The starting design is a 69-residue minibinder that lays two helices against a largely helical face of its target, an HTH marR-type domain-containing protein from Actinomycetes. All structures and effects on binding described here are computed, so they are plausible estimates rather than measurements.

Target sequence: MTYVPGTEGCLSFLVRHAWLSMRGVVAEVLAAHELSVAQFGSLMLLDEEPGITVAELARKVSSTRQSANEMLAGMERAGMLERQPHPTDRRAQQVFLTDAGRERLRAATPEVFAVEARLEAEFSAAERDVVRRWLSTMTQASDAHGEEIPTG

Starting binder sequence: GLTPAEREQFIRNLREFYRGKARRVARLKRKLRAAGDSDALRIEYRDSIRDIKEFMAEIRAFIEALEAQ

The two are predicted to dock like this:
Amino acid sequence: MTYVPGTEGCLSFLVRHAWLSMRGVVAEVLAAHELSVAQFGSLMLLDEEPGITVAELARKVSSTRQSANEMLAGMERAGMLERQPHPTDRRAQQVFLTDAGRERLRAATPEVFAVEARLEAEFSAAERDVVRRWLSTMTQASDAHGEEIPTG
Amino acid sequence: GLTPAEREQFIRNLREFYRGKARRVARLKRKLRAAGDSDALRIEYRDSIRDIKEFMAEIRAFIEALEAQ
Repeated sequence: MTYVPGTEGCLSFLVRHAWLSMRGVVAEVLAAHELSVAQFGSLMLLDEEPGITVAELARKVSSTRQSANEMLAGMERAGMLERQPHPTDRRAQQVFLTDAGRERLRAATPEVFAVEARLEAEFSAAERDVVRRWLSTMTQASDAHGEEIPTG
Repeated sequence: GLTPAEREQFIRNLREFYRGKARRVARLKRKLRAAGDSDALRIEYRDSIRDIKEFMAEIRAFIEALEAQ
């Protein structure tokens, strides 16, 4: 971890920097599985919420409708997911994992978690607990306000 | 607030961060050009470039604010 005295006075700046760094490391692991970070996140979401609509998925992965549709079409071509007509909304389609998509998720997930473990290896269990509490507190503060987060 | 010397050091650190992000964007652009028809790589490189460029804009705005003091 690179120490930069001035930037420590702005924790949101540090969090943004840390996210971008972690994303890069996770992306390298996922490349071996032919997955982007967004595709991996979509597989996880579909495993947790089978039948989510295309619109809901796009919103949760922080993507435009156009980018999400392009990503989903590519995943469908690769056999990872399928779409079905929504049972009550004729304008919507539900998205489900295929067996191949579930297998892709199962294969990649331990490697992503292993990367996270390596990033934390320099810290004691007590230190990691403090960091997790701090991050949880920031998340709870945002949830408690119930306010929209600006999406540039 | 910051003393003039502290502000100058902070601006220098921010400029170093900015330059590092710019180099990373350049590497990602080369990777994107080399990605061919891989949906996964193209999506990842485009997303990463976008995110880093947004951060670079924030860094630049912060530098400009500090210089105006």

The binder's second helix supplies most of the interface. Its Glu44, Asp47 and Asp51 form salt bridges with target Arg23, while its Phe55 rests among target Phe13, Arg16, His17 and Leu20. The first helix meets the same patch and the target's N-terminal segment. Each design is made from, and compared with, the best one so far, called the baseline.

The first design makes the change D51E in the second helix, where the aspartate pairs with target Arg23. The modelled interaction gets stronger, and D51E enters the baseline. Glu51 keeps the salt bridge and adds a hydrogen bond to target Trp19, although binder Ile43 loses contact with target Gln39. The extra methylene probably lets the side chain reach the tryptophan without leaving the arginine.

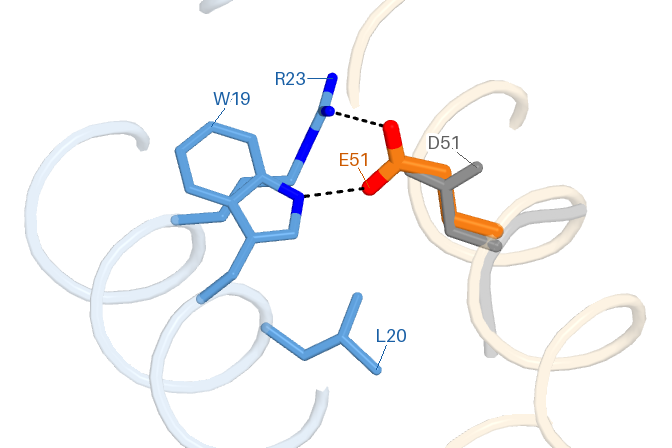
D51E beside target Trp19, Leu20 and Arg23, with the old side chain in gray, the new one in orange and target residues in blue. In every panel, a dashed line is a polar contact in that particular model; the text goes by what most predictions agree on, which may be fewer bonds.

The next design combines K21E, L41F and E44F. Binder Lys21 hydrogen-bonds to target His17, and Leu41 grazes target Ala31. Besides pairing with target Arg23, Glu44 lies against target Ala27, Ser36 and Val37 and accepts a hydrogen bond from the Val37 backbone. The modelled interaction becomes far weaker, and the binder can no longer be placed reliably. Phenylalanine cannot reproduce the polar bonds of Glu44, which is a plausible cause, though the three changes are not separated here.

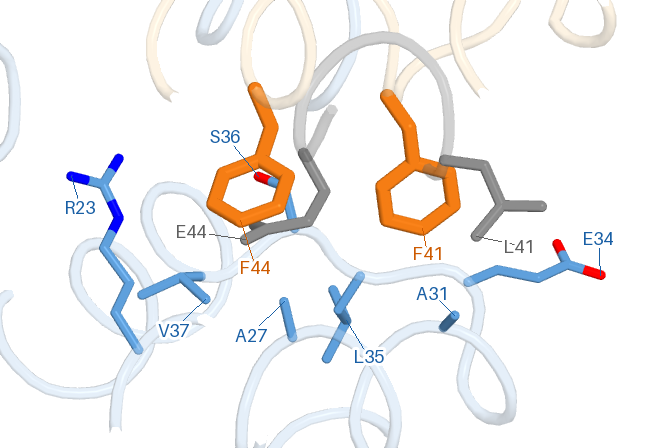
E44F and L41F, with target Arg23, Ala27, Ala31, Ser36 and Val37.

A40I, E51K and E54G all fall in the second helix. Ala40 sits against the target loop at Glu34 and Leu35, Glu51 engages target Trp19 and Arg23, and Glu54 only brushes target Arg16. Together they greatly weaken the modelled interaction, leaving no dependable pose. Lysine may be repelled by the arginine, isoleucine may crowd the loop, and glycine may loosen the helix.

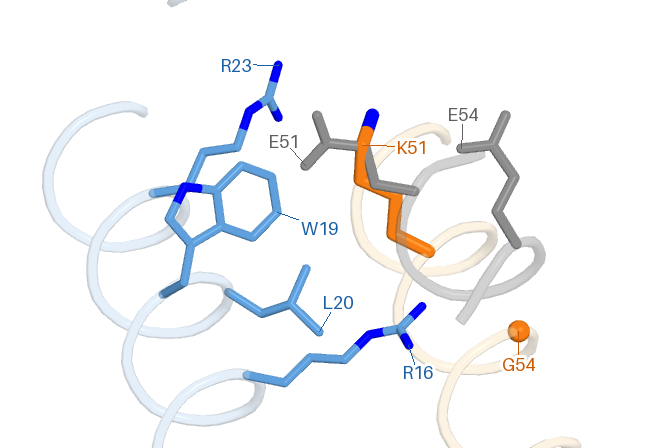
E51K and E54G, with target Arg16, Trp19, Leu20 and Arg23.

F55S replaces the binder ring that lies among target Phe13, Arg16, His17 and Leu20. The result is a weaker modelled interaction, so the baseline stands. Serine scarcely reaches Arg16 and Leu20, and new contacts elsewhere, from binder Phe10 to target Val4 and binder Glu54 to target Arg16, do not compensate. This patch seems to need a large nonpolar surface to cover it.

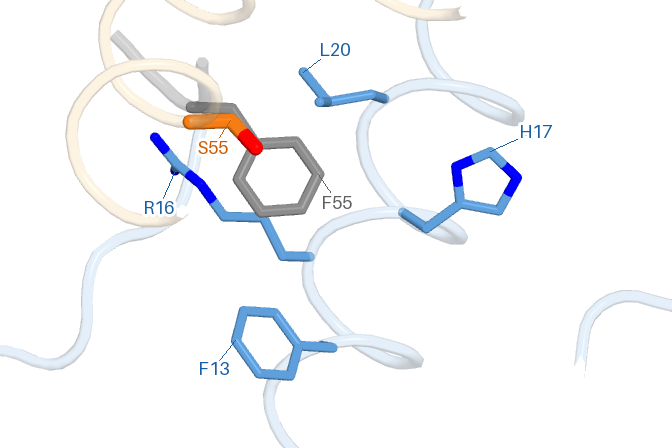
F55S, with target Phe13, Arg16, His17 and Leu20.

Another design joins F17Q in the first helix with D39W and D47F in the second. Phe17 touches target Thr7 and His17, while Asp39 and Asp47 pair with target Arg77 and Arg23, respectively. The modelled interaction is much weaker, and the binder's position becomes uncertain. Exchanging two salt-bridging acids for bulky aromatics is a likely reason, although the loss of the ring at position 17 may contribute.

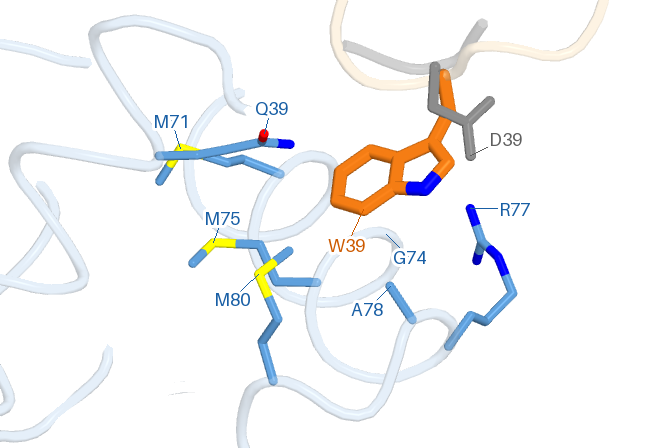
D39W, with target Gln39, Met71, Gly74 and Arg77 among its neighbours.

D39F, E44N and F55Y alter the binder residues facing target Arg77, Arg23 and the Phe13 patch, respectively. Here the modelled interaction weakens sharply, with no trustworthy arrangement of the two chains. Asparagine is shorter than glutamate and uncharged, phenylalanine cannot form a salt bridge, and tyrosine brings a hydroxyl into a packed site. Any of these could matter.

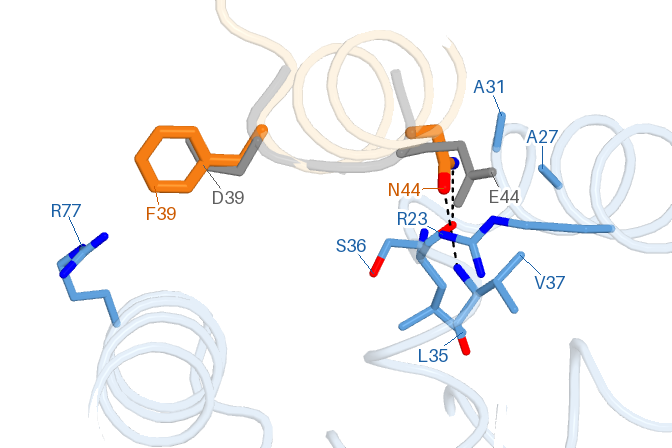
E44N and D39F, with target Arg23, Ser36, Val37 and Arg77.

K21Y changes the first-helix lysine that hydrogen-bonds to target His17. This strengthens the modelled interaction, and the baseline now carries D51E and K21Y. Tyr21 retains a hydrogen bond to His17 while packing against both that residue and target Leu20. Nearby, binder Phe17 gains contact with target Phe13 as binder Phe62 loses it. Tyrosine probably suits this partly polar, partly greasy surface because it offers both a hydroxyl and a ring.

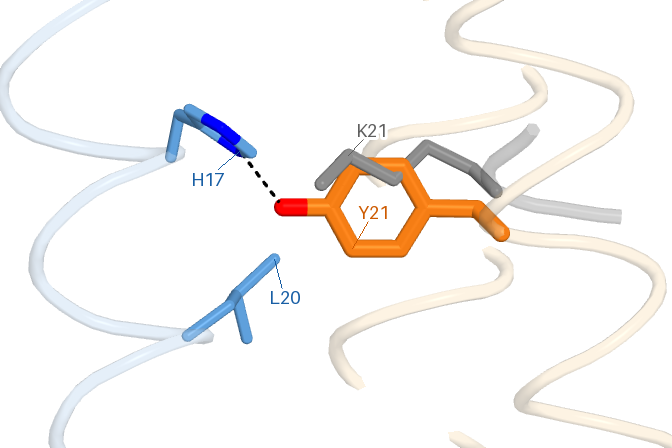
K21Y, with target His17 and Leu20.

F17L acts one turn away, where the phenylalanine now leans on target Phe13 and His17. The modelled interaction stays about the same, and the change is not kept. Leucine still meets His17, and binder Phe62 returns to target Phe13, which may offset the missing ring.

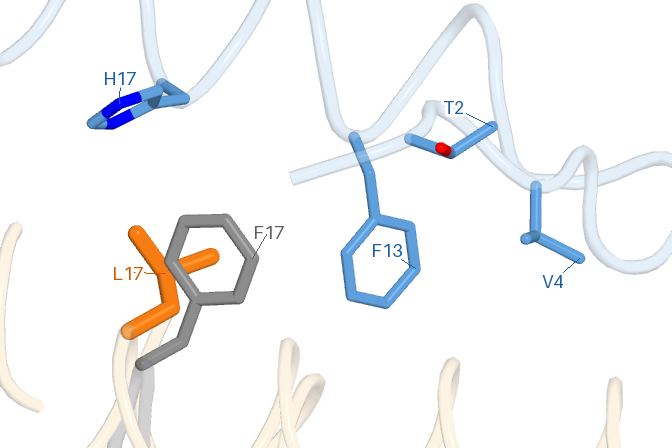
F17L, with target Thr2, Val4, Phe13 and His17.

F17L then appears together with F10A and S48A. In the baseline, Phe10 covers target Val4, Pro5 and Gly6, and Ser48 in the second helix hydrogen-bonds to target Arg23. There is no appreciable shift in the modelled interaction, and the baseline is retained. All three new side chains make only glancing contact, which suggests that the contacts they give up contribute little.

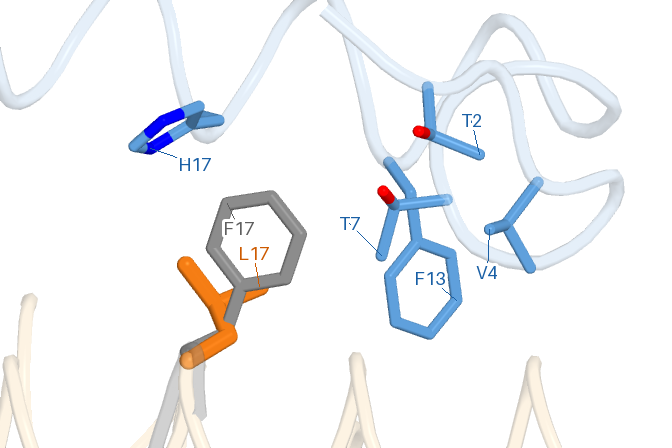
F17L, with target Thr2, Val4, Thr7, Phe13 and His17.

R50K exchanges one basic residue for another in the second helix, where the arginine hydrogen-bonds to target Ser63. The modelled interaction holds level, so Arg50 stays. Lysine finds no lasting partner on the target, implying that this hydrogen bond is dispensable.

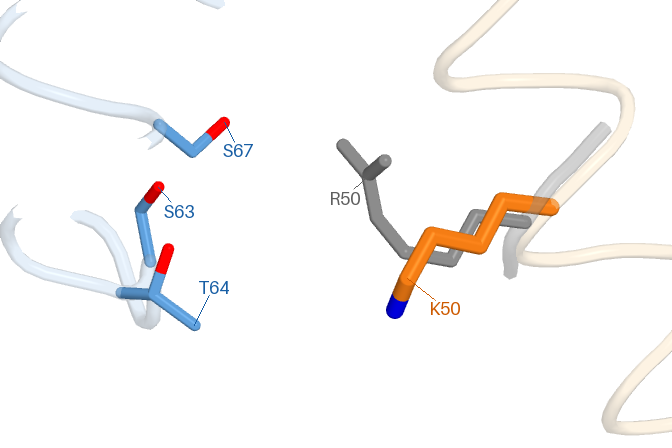
R50K, with target Ser63, Thr64 and Ser67.

A57G removes a second-helix methyl group that has no consistent contact with the target. The modelled interaction is essentially unchanged, as is the baseline. Glycine makes no steady contact either, and the helix apparently tolerates its flexibility at this point.

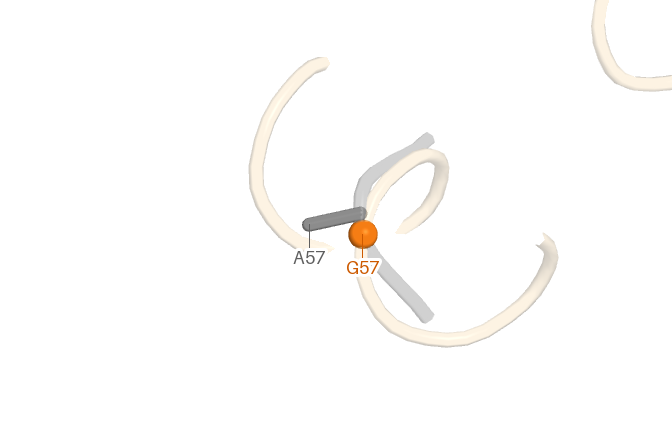
A57G, with no target residue near enough to be drawn.

R50N puts a short, neutral amide in place of the arginine that reaches target Ser63. The modelled interaction comes out neither clearly stronger nor weaker, and the change is set aside. Like lysine, asparagine does not hold on to the target, so neither length nor positive charge appears important here.

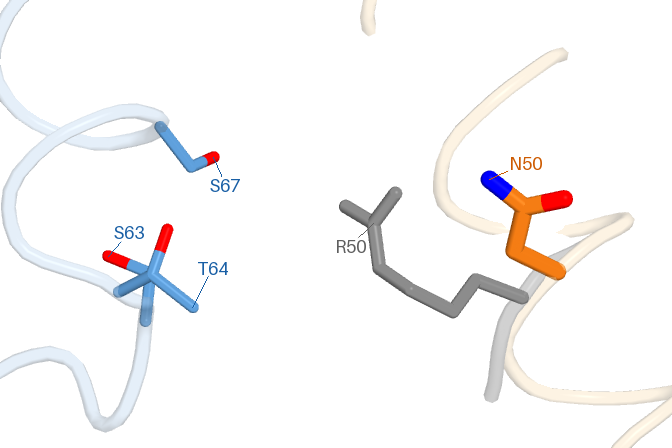
R50N, with target Ser63, Thr64 and Ser67.

E51F replaces the glutamate bonded to target Trp19 and Arg23 with an aromatic residue. The strength of the modelled interaction is about equal, and Glu51 remains. Phenylalanine packs against the same two residues, apparently making up for the lost polar bonds. Since both glutamate and phenylalanine reach Trp19 and the original aspartate does not, reach may count for more than negative charge.

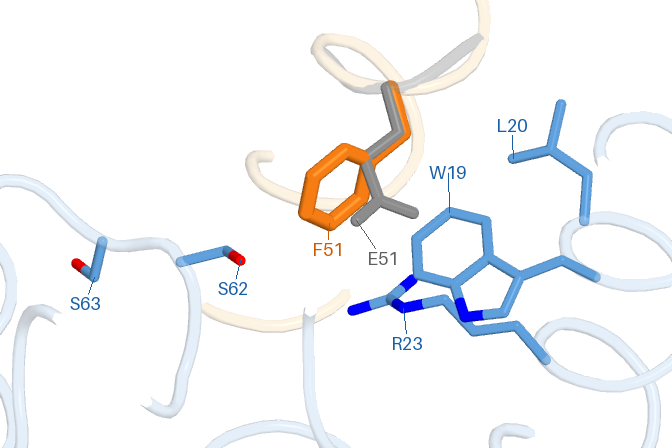
E51F, with target Trp19, Leu20, Arg23, Ser62 and Ser63.

E44H changes only the glutamate that links target Arg23 to the backbone of target Val37. The modelled interaction gets far weaker, and no reliable pose emerges. This design isolates position 44, whose replacement could therefore be enough to explain the earlier results with E44F and E44N. A carboxylate on a side chain of this length can probably satisfy the arginine and the backbone amide at once, as histidine, asparagine and phenylalanine cannot.

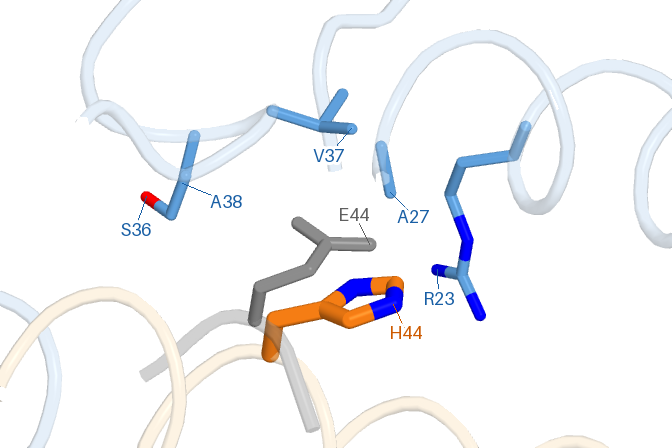
E44H, with target Arg23, Ala27, Ser36, Val37 and Ala38.

Farther along the second helix, E58T replaces an acid paired with target Arg16. It leaves the modelled interaction much as it was and is not adopted. Threonine hydrogen-bonds to the same arginine, and binder Phe62 regains target Phe13, so a neutral polar contact seems sufficient.

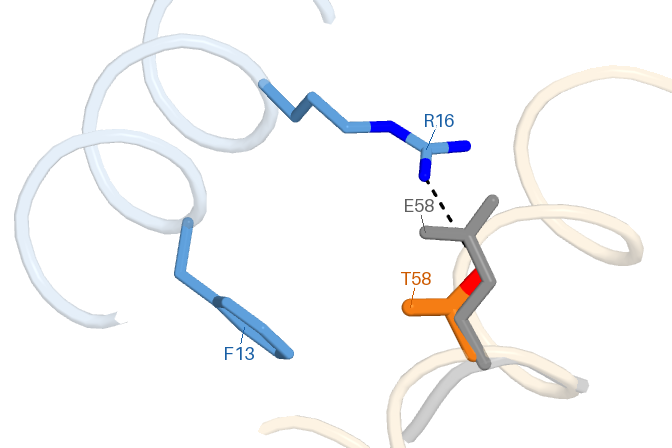
E58T, with target Phe13 and Arg16.

F10H, D39E and I43L are made together. Phe10 lies on target Val4, Pro5 and Gly6, Asp39 pairs with target Arg77, and Ile43 touches target Ser36 and Met71. The modelled interaction grows stronger, and all three changes join the baseline. His10 has no persistent contact, Glu39 keeps the salt bridge, and Leu43 adds target Gln39 to its neighbours, while binder Glu51 gains packing against target Trp19. A longer acid and a differently branched hydrophobic residue may fit this end of the site better, but no single change can be given the credit.

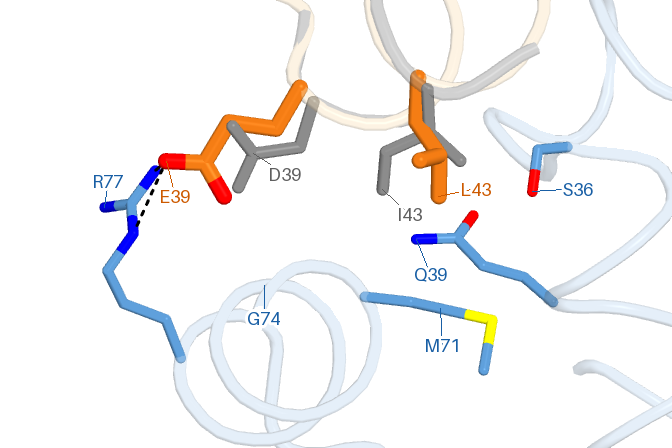
I43L and D39E, with target Ser36, Gln39, Met71, Gly74 and Arg77.

H10L, N13F and F55I alter two first-helix residues that lack steady target contacts, along with the ring on the target's Phe13 patch. A far weaker modelled interaction follows. Leu10 skims target Thr7, and the binder's new Phe13 meets target Val4. Ile55 keeps target Arg16 and Leu20 but loses target Phe13 and His17, and binder Tyr21 also stops packing against His17. Poorer coverage of this patch would agree with F55S, though the other changes may share responsibility.

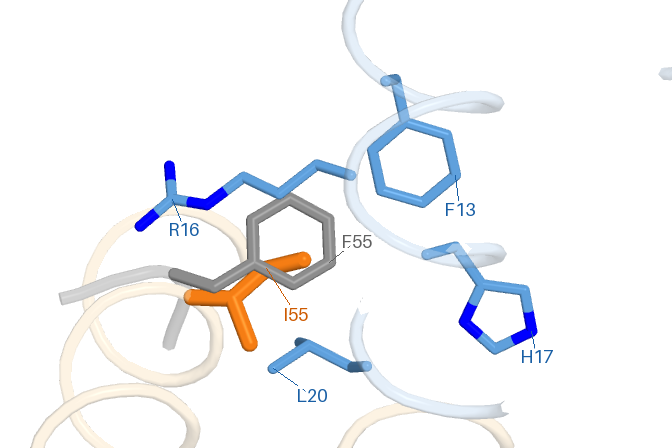
F55I, with target Phe13, Arg16, His17 and Leu20.

E44Y, D47W and F55Y place aromatics at two acidic positions paired with target Arg23 and add a hydroxyl to the ring beside target Phe13. The modelled interaction is greatly weakened, and the complex has no convincing geometry. Losing Glu44 may be explanation enough, so the separate effects of Trp47 and Tyr55 remain unknown.

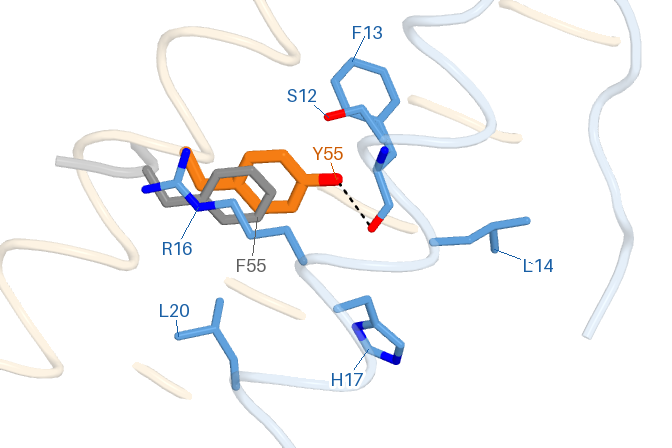
F55Y, with target Phe13, Arg16, His17 and Leu20 among its neighbours.

The best design overall carries F10H, K21Y, D39E, I43L and D51E. Its interface is predicted with confidence, and its modelled interaction is far stronger than that of the starting design.

Final binder sequence: GLTPAEREQHIRNLREFYRGYARRVARLKRKLRAAGDSEALRLEYRDSIREIKEFMAEIRAFIEALEAQ

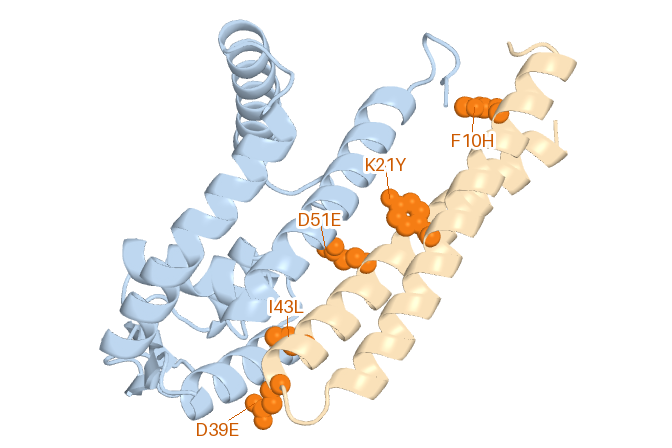
The whole final complex, with the target in pale blue, the binder in pale orange and the side chains that differ from the start as orange spheres.

Against this target, the predictions favor a binder with glutamate at position 44, joining target Arg23 to the Val37 backbone, and phenylalanine at 55, covering target Phe13, Arg16, His17 and Leu20. They also favor tyrosine at 21, against target His17 and Leu20, and a side chain at 51 long enough to reach target Trp19, whether glutamate or phenylalanine. Binder Glu39 opposite target Arg77 and Leu43 against target Gln39 and Met71 are supported as a group with His10. Keeping binder Asp47 beside target Arg23 seems prudent, although it is never changed alone.

Binder positions 10, 17, 48, 50, 57 and 58 accept the smaller residues tried with little predicted effect. The changes to avoid are replacing Glu44, shrinking Phe55 and, less certainly because the evidence comes from combined changes, putting a positive charge at 51 or bulky aromatics in place of the acids at 39 and 47.